Side-chain swaps in a minibinder against a bacterial mobilisation domain protein

A binder at this site has to cover a long, leucine-rich helical surface while accommodating the polar and charged side chains scattered along it. The surface belongs to a bacterial mobilisation domain-containing protein from Bacillota, and the sequence used may be a single domain of that protein. The binder was a 64-residue design with two helices. Nothing was measured in the lab; all structures and binding effects are computational predictions.

Target sequence: MKRNKEIKIRFTNDELSLLNSYVSKAGYTSREKYIRTVLLENVPKEQPIIDYQKLINEFNSIGNNLNQLVKLSYYHPLIEQDTLLVLAQLKSLISSTELVVRGVS

Starting binder: SKEQLEKPIAEQIVLKSKLESLLNKKLSKTEDKKIKAAYKKAMDNYFGSFSPSLESLKKLAAAM

Predicted complex (target, then binder):
Amino acid sequence: MKRNKEIKIRFTNDELSLLNSYVSKAGYTSREKYIRTVLLENVPKEQPIIDYQKLINEFNSIGNNLNQLVKLSYYHPLIEQDTLLVLAQLKSLISSTELVVRGVS
Amino acid sequence: SKEQLEKPIAEQIVLKSKLESLLNKKLSKTEDKKIKAAYKKAMDNYFGSFSPSLESLKKLAAAM
Repeated sequence: MKRNKEIKIRFTNDELSLLNSYVSKAGYTSREKYIRTVLLENVPKEQPIIDYQKLINEFNSIGNNLNQLVKLSYYHPLIEQDTLLVLAQLKSLISSTELVVRGVS
Repeated sequence: SKEQLEKPIAEQIVLKSKLESLLNKKLSKTEDKKIKAAYKKAMDNYFGSFSPSLESLKKLAAAM
């Protein structure tokens, strides 16, 4: 059966050097055969589907709910300085975490 | 990176627990029913949304 289908895969110099060392250590004279053997014998588990829009919407909901607490503390000062500090820390952390999520989506 | 998500996840868990303890302590001393109800509603909304969002973040970190 002819192998007449191809794909193009790009490597960094370091990645290619590592691949070549693995081929040699495994005793293969054909890098192509090594690659086919490893890929076809080690079928990875199905990757989880990440709904980035749902995750962003969840962050917006958390942010809105936290802002309601901040507004209450401003207009109905029930809470002391240590609680206001924790609220500010949470608000900042939620915002920075959202930016990380947006950066990977 | 995975580390960029795991560290803030751990920090959010700690801060959420601290906030919940502080707010519950203050609410137990509050006599104004209107203020107490407003805080309880806002707390229920925030803490109720926290657990699902945390699970979504853990799934994203595991996929990285």

Each step made one swap in the baseline, the best design up to that point, and was judged against it. Swaps always refer to binder residues.

The first step was S49T, in helix 2, where the serine hydrogen-bonded to target N65. The swap was predicted to be neutral, and the baseline stayed as it was. Threonine made the same bond, which suggests that the position had room for an extra methyl group but gained little from it.

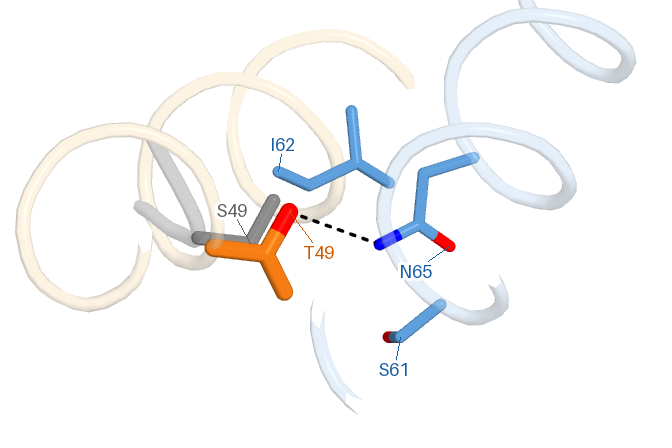
S49T, with the old side chain in gray, the new one in orange and target S61, I62 and N65 in blue. Dashes in these pictures mark polar contacts in a single prediction; the text follows the consensus of the predictions, so the two can differ.

I35V shortened a helix 2 side chain that rested against H76 in a target loop. It was predicted to be tolerated, with no advantage, and was not kept. Valine touched both H76 and L78 of the target, so the smaller branched hydrocarbon apparently served this loop about as well.

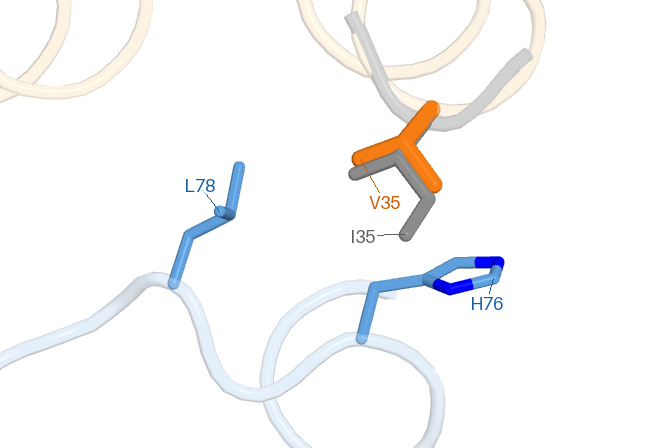
I35V beside target H76 and L78.

P52A replaced a proline within helix 2 that only grazed target E58. This swap was computed to be favorable and entered the baseline. Alanine sat more fully against E58, while binder S49 gained contact with target S61 and I62, and binder F50 with target L90. Some contacts were lost, including that of binder S53 with target I62. Proline lacks the backbone NH needed for regular helical hydrogen bonding, so its removal may have let this stretch settle better against the target.

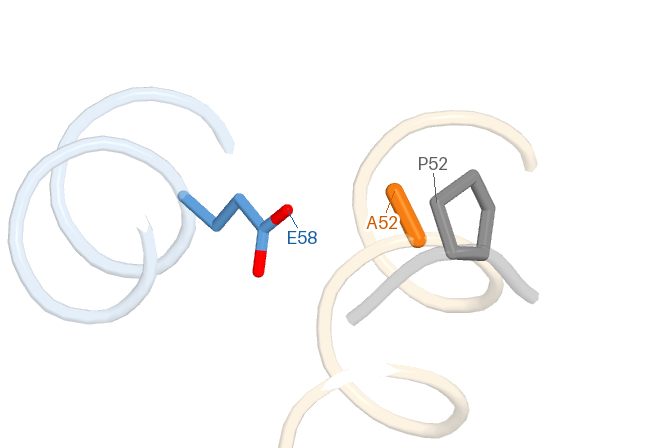
P52A next to target E58.

In K59I, a helix 2 lysine that scarcely reached target I50 became an isoleucine. Predicted binding was essentially unchanged, and the lysine stayed. The new side chain was just as marginal a neighbor of target I50. Added hydrophobicity probably offers little where there is so little surface to bury.

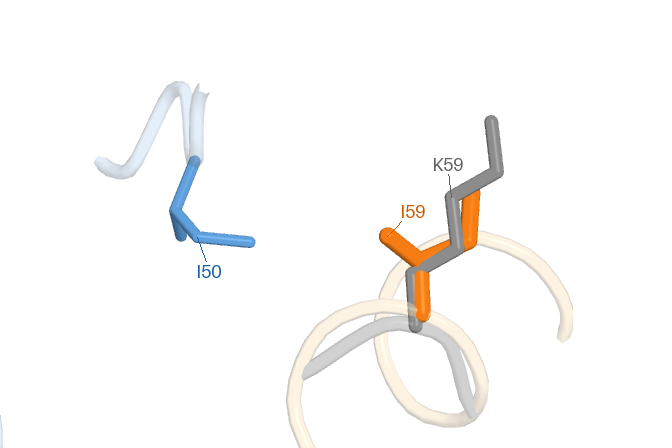
K59I near target I50.

Q12Y altered a helix 1 glutamine that lay against target L90 and L93 and hydrogen-bonded to target T97. The variant was a poorer predicted binder and was dropped. Tyrosine reached target F59, L93, I94 and T97, but the hydrogen bond was gone. The wider nonpolar contact apparently did not make up for the loss of a well-placed amide, and the bulky ring may also have disturbed the fit.

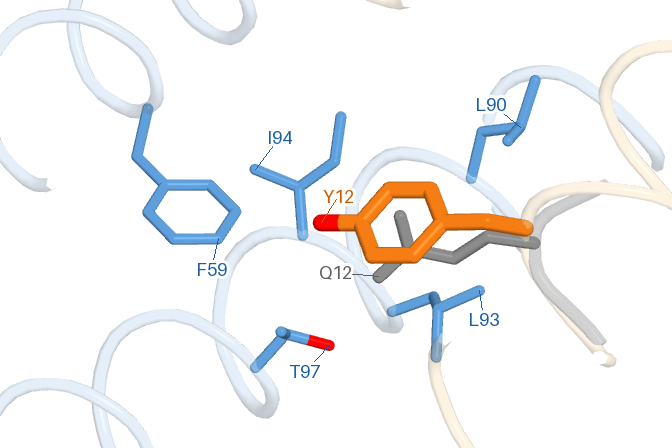
Q12Y among target F59, L90, L93, I94 and T97.

I35E put a carboxylate in place of the isoleucine that leaned on target H76. The change was predicted to be deleterious, so I35 remained. Glutamate still touched H76 and even hydrogen-bonded to it, but binder K26 lost its salt bridge to target E80. Since valine had been tolerated here, a plausible reading is that the position suits a nonpolar group, and that stripping water from a charge cost more than the new bond returned.

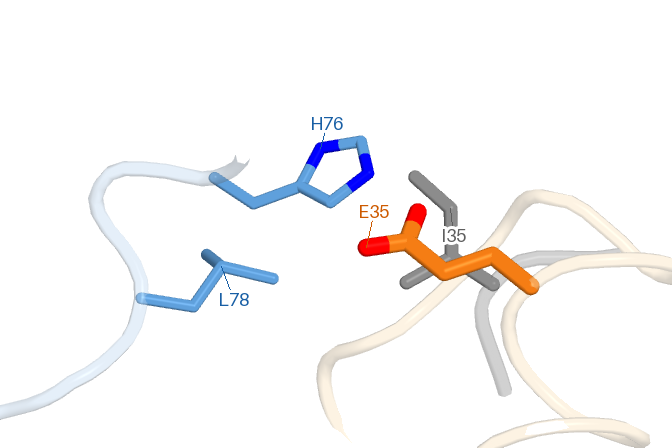
I35E with target H76 and L78.

Q12G removed the side chain that met target L90 and L93 and bonded to target T97. It was computed to be unfavorable and was not carried forward. Glycine retained only a faint contact with L93, and its flexibility may have weakened the helix. A larger and a smaller replacement had now both lost the bond to T97, which points to that bond as part of the glutamine's value.

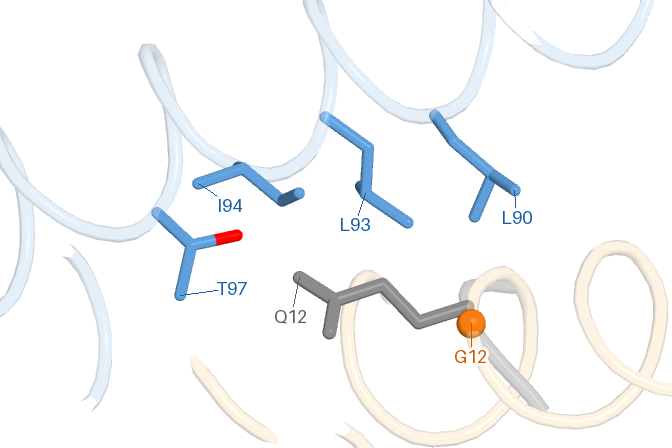
Q12G facing target L90, L93, I94 and T97.

Near the end of helix 2, L60Y exchanged a leucine nestled among target I50, Y52 and V101 for an aromatic residue. The resulting design was expected to be a weaker binder, and the baseline held. Tyrosine touched target Y52 and L55 but no longer target I50 or V101, and binder F50 lost contact with target L90 and I94. The long, flat ring probably could not occupy the space that the leucine had filled.

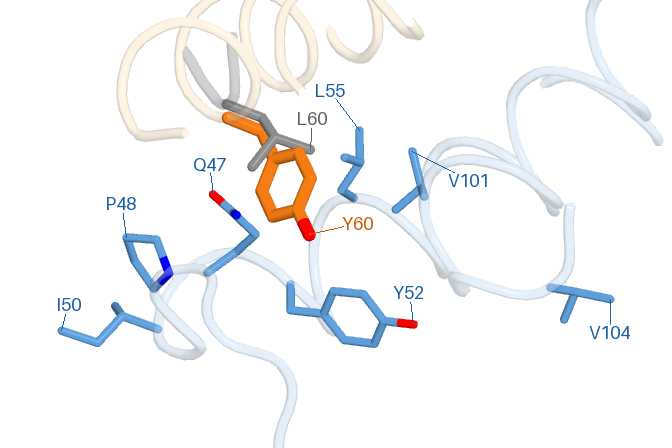
L60Y amid target residues including I50, Y52, L55 and V101.

A63V enlarged an alanine close to the binder's C terminus, where it met target P48 and I50. The effect was predicted to be neutral, and alanine was retained. Valine had the same partners, so its extra methyl groups seem to have found little more to cover.

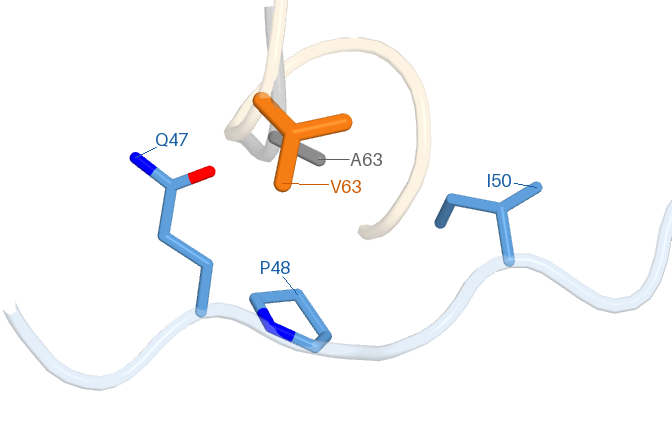
A63V alongside target Q47, P48 and I50.

S49H introduced an imidazole ring where the serine touched target S61 and I62 and hydrogen-bonded to target N65. This was predicted to be damaging and was set aside. Of those interactions, histidine kept only the contact with S61. Together with the neutral threonine swap, this suggests that the position calls for a short side chain with a hydroxyl within reach of N65.

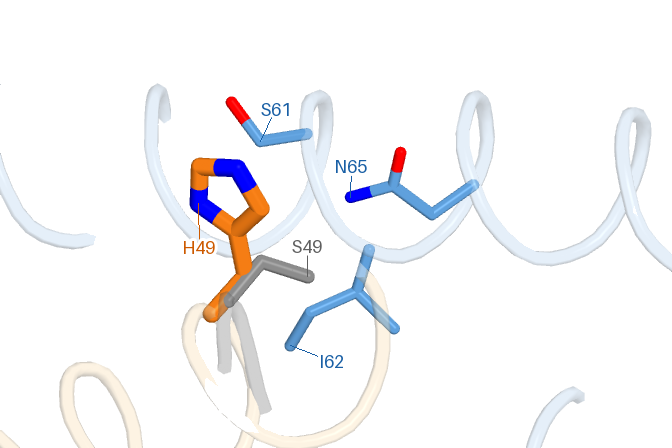
S49H opposite target S61, I62 and N65.

K26R exchanged one positive side chain for another in helix 1, where the lysine formed a salt bridge with target E80. Arginine was predicted to be tolerated but no better, leaving the baseline unchanged. It preserved the salt bridge and added contact with target L78. The charge, which both residues supply, was probably what mattered.

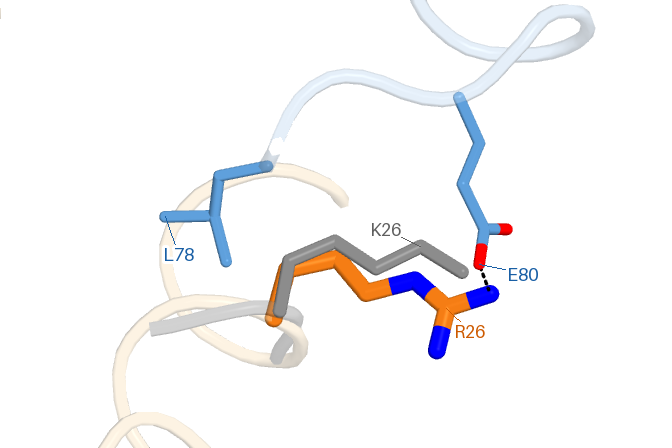
K26R by target L78 and E80.

L60W placed the largest aromatic side chain at the leucine site bordered by target I50, Y52 and V101. The swap was computed to be unfavorable, and L60 stayed. Like tyrosine, tryptophan lay against target Y52 and L55 and gave up target I50 and V101. The shared pattern suggests that shape counted for more here than the amount of hydrophobic surface.

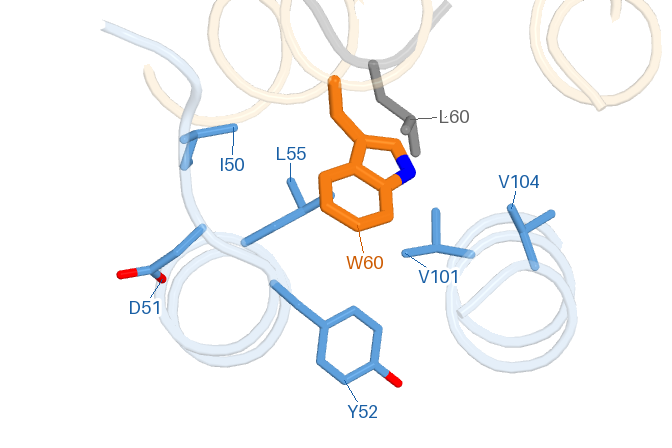
L60W with nearby target residues including I50, Y52, L55 and V101.

M43H changed a helix 2 methionine that made only glancing contact with target L69. The variant was a far poorer predicted binder and was discarded. No reliable bound arrangement emerged for it, so the contacts do not explain the drop. One possibility is that methionine supported the binder's own fold in a way that the more polar, rigid histidine could not.

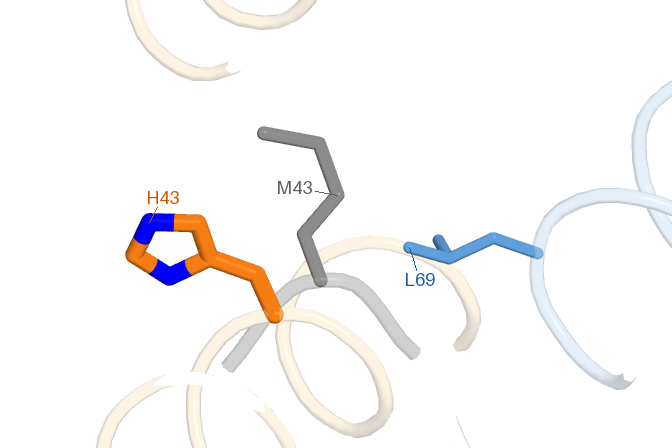
M43H in the vicinity of target L69.

P8H replaced a proline early in helix 1 that sat against target L93. Histidine was predicted to be deleterious, and the proline was kept. The new ring still touched L93 and added hydrogen bonds to target S96 and T97, while contacts between binder Q12 and target L90 and between binder N45 and target N65 were lost. The cause is unclear from these changes, though hydrogen bonds at an interface often gain little because they replace bonds to water.

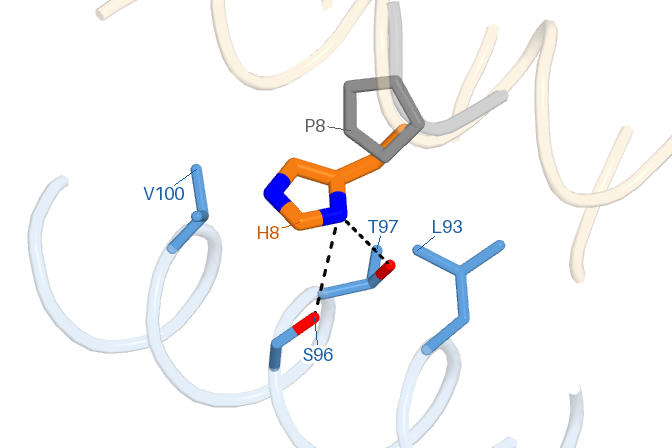
P8H across from target L93, S96, T97 and V100.

L22I moved the branch point of a helix 1 side chain that contacted target V86. The swap was predicted to be beneficial and joined P52A in the baseline. Isoleucine only brushed target T83 and V86, and binder K26 lost its close packing against target E80. These contacts do not account for the gain.

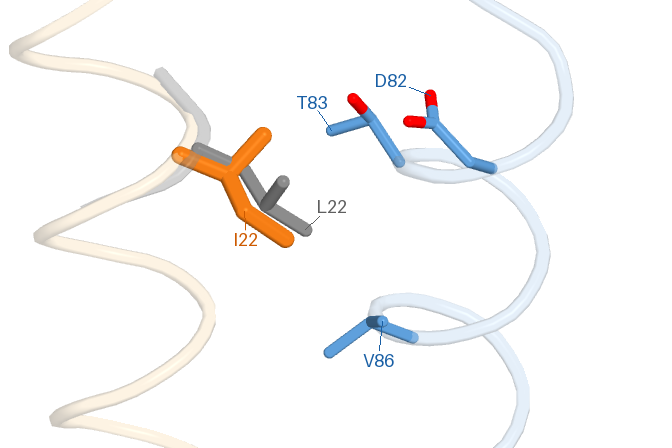
L22I close to target D82, T83 and V86.

F50I replaced a helix 2 phenylalanine that lay against target L90 and I94. This design was expected to be a stronger binder and became the baseline. The binder's new I50 kept the contact with target I94 and traded target L90 for I62. Elsewhere, binder Q12 gained contact with target I94, binder I22 with target T83, and binder Y46 with target L69. The smaller aliphatic side chain may have allowed both helices to seat more closely.

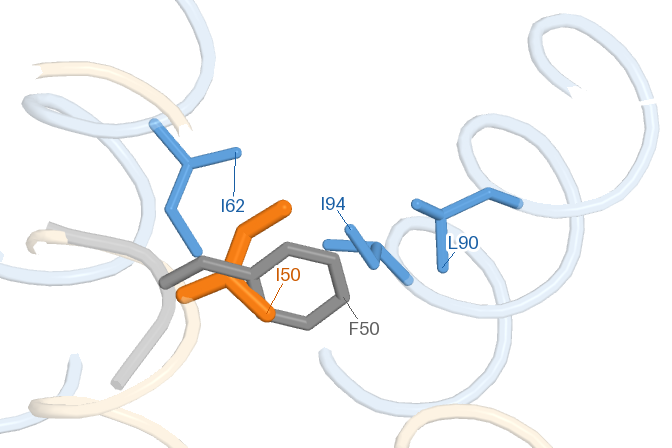
F50I with target I62, L90 and I94.

I22L restored the original leucine at a position where isoleucine now touched target T83. The reversal was predicted to be neutral, so I22 stayed. Leucine contacted both T83 and V86 of the target. With F50I present the two isomers looked interchangeable, so the earlier benefit of L22I may have depended on its surroundings and is weak evidence for a general preference.

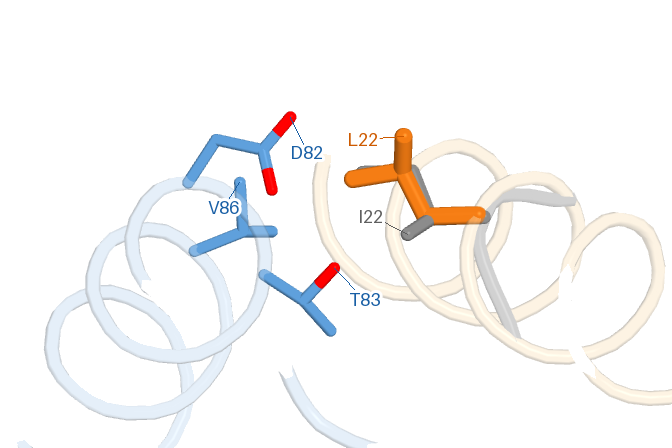
I22L beside target D82, T83 and V86.

The best design of the series carried L22I + F50I + P52A. It was a far better predicted binder than the starting design, and its interface was modelled with confidence.

Final binder: SKEQLEKPIAEQIVLKSKLESILNKKLSKTEDKKIKAAYKKAMDNYFGSISASLESLKKLAAAM

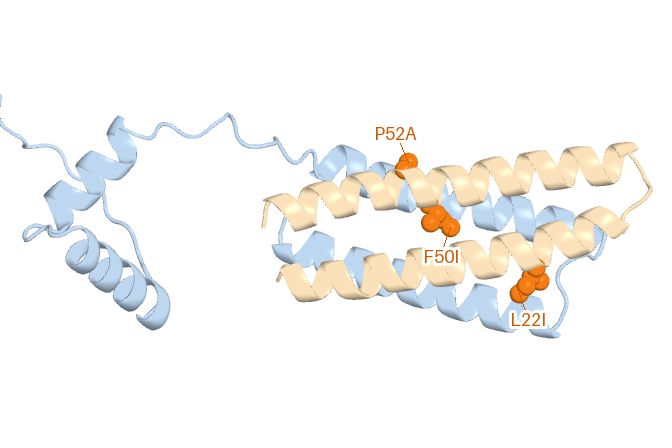
The final complex, with the target in pale blue, the binder in pale orange and the side chains that differ from the start as orange spheres.

For this target, the predictions favored a largely nonpolar binding face spread over both helices. In helix 1, binder L5, P8, L15, L19, I22 and L23 followed the target helix from T83 to V100. In helix 2, binder Y39 covered target L69 and L72 and hydrogen-bonded to the target backbone at S73, H76 and L78. Binder Y46 lay among target I62, N65, L66, L69 and L87, and binder L57 met target L55, F59 and T97. Most of these positions were never varied, so their importance is inferred from the model alone. Among the binder positions that were, aliphatic side chains of moderate size did well: isoleucine at 50, leucine at 60, isoleucine or valine at 35, and isoleucine or leucine at 22 once F50I was present. Alanine was preferred to proline at 52.

The predictions also favored keeping a few well-placed polar groups on the binder: glutamine at 12 for target T97, serine or threonine at 49 for target N65, and lysine or arginine at 26 for target E80. They argued against large aromatics at binder position 60, tyrosine or glycine at 12, glutamate at 35, and histidine at 8, 49 and especially 43, even though the methionine there hardly met the target. More hydrophobic side chains at binder positions 59 and 63 brought no predicted gain, and a new hydrogen bond was not in itself a sign of a better design.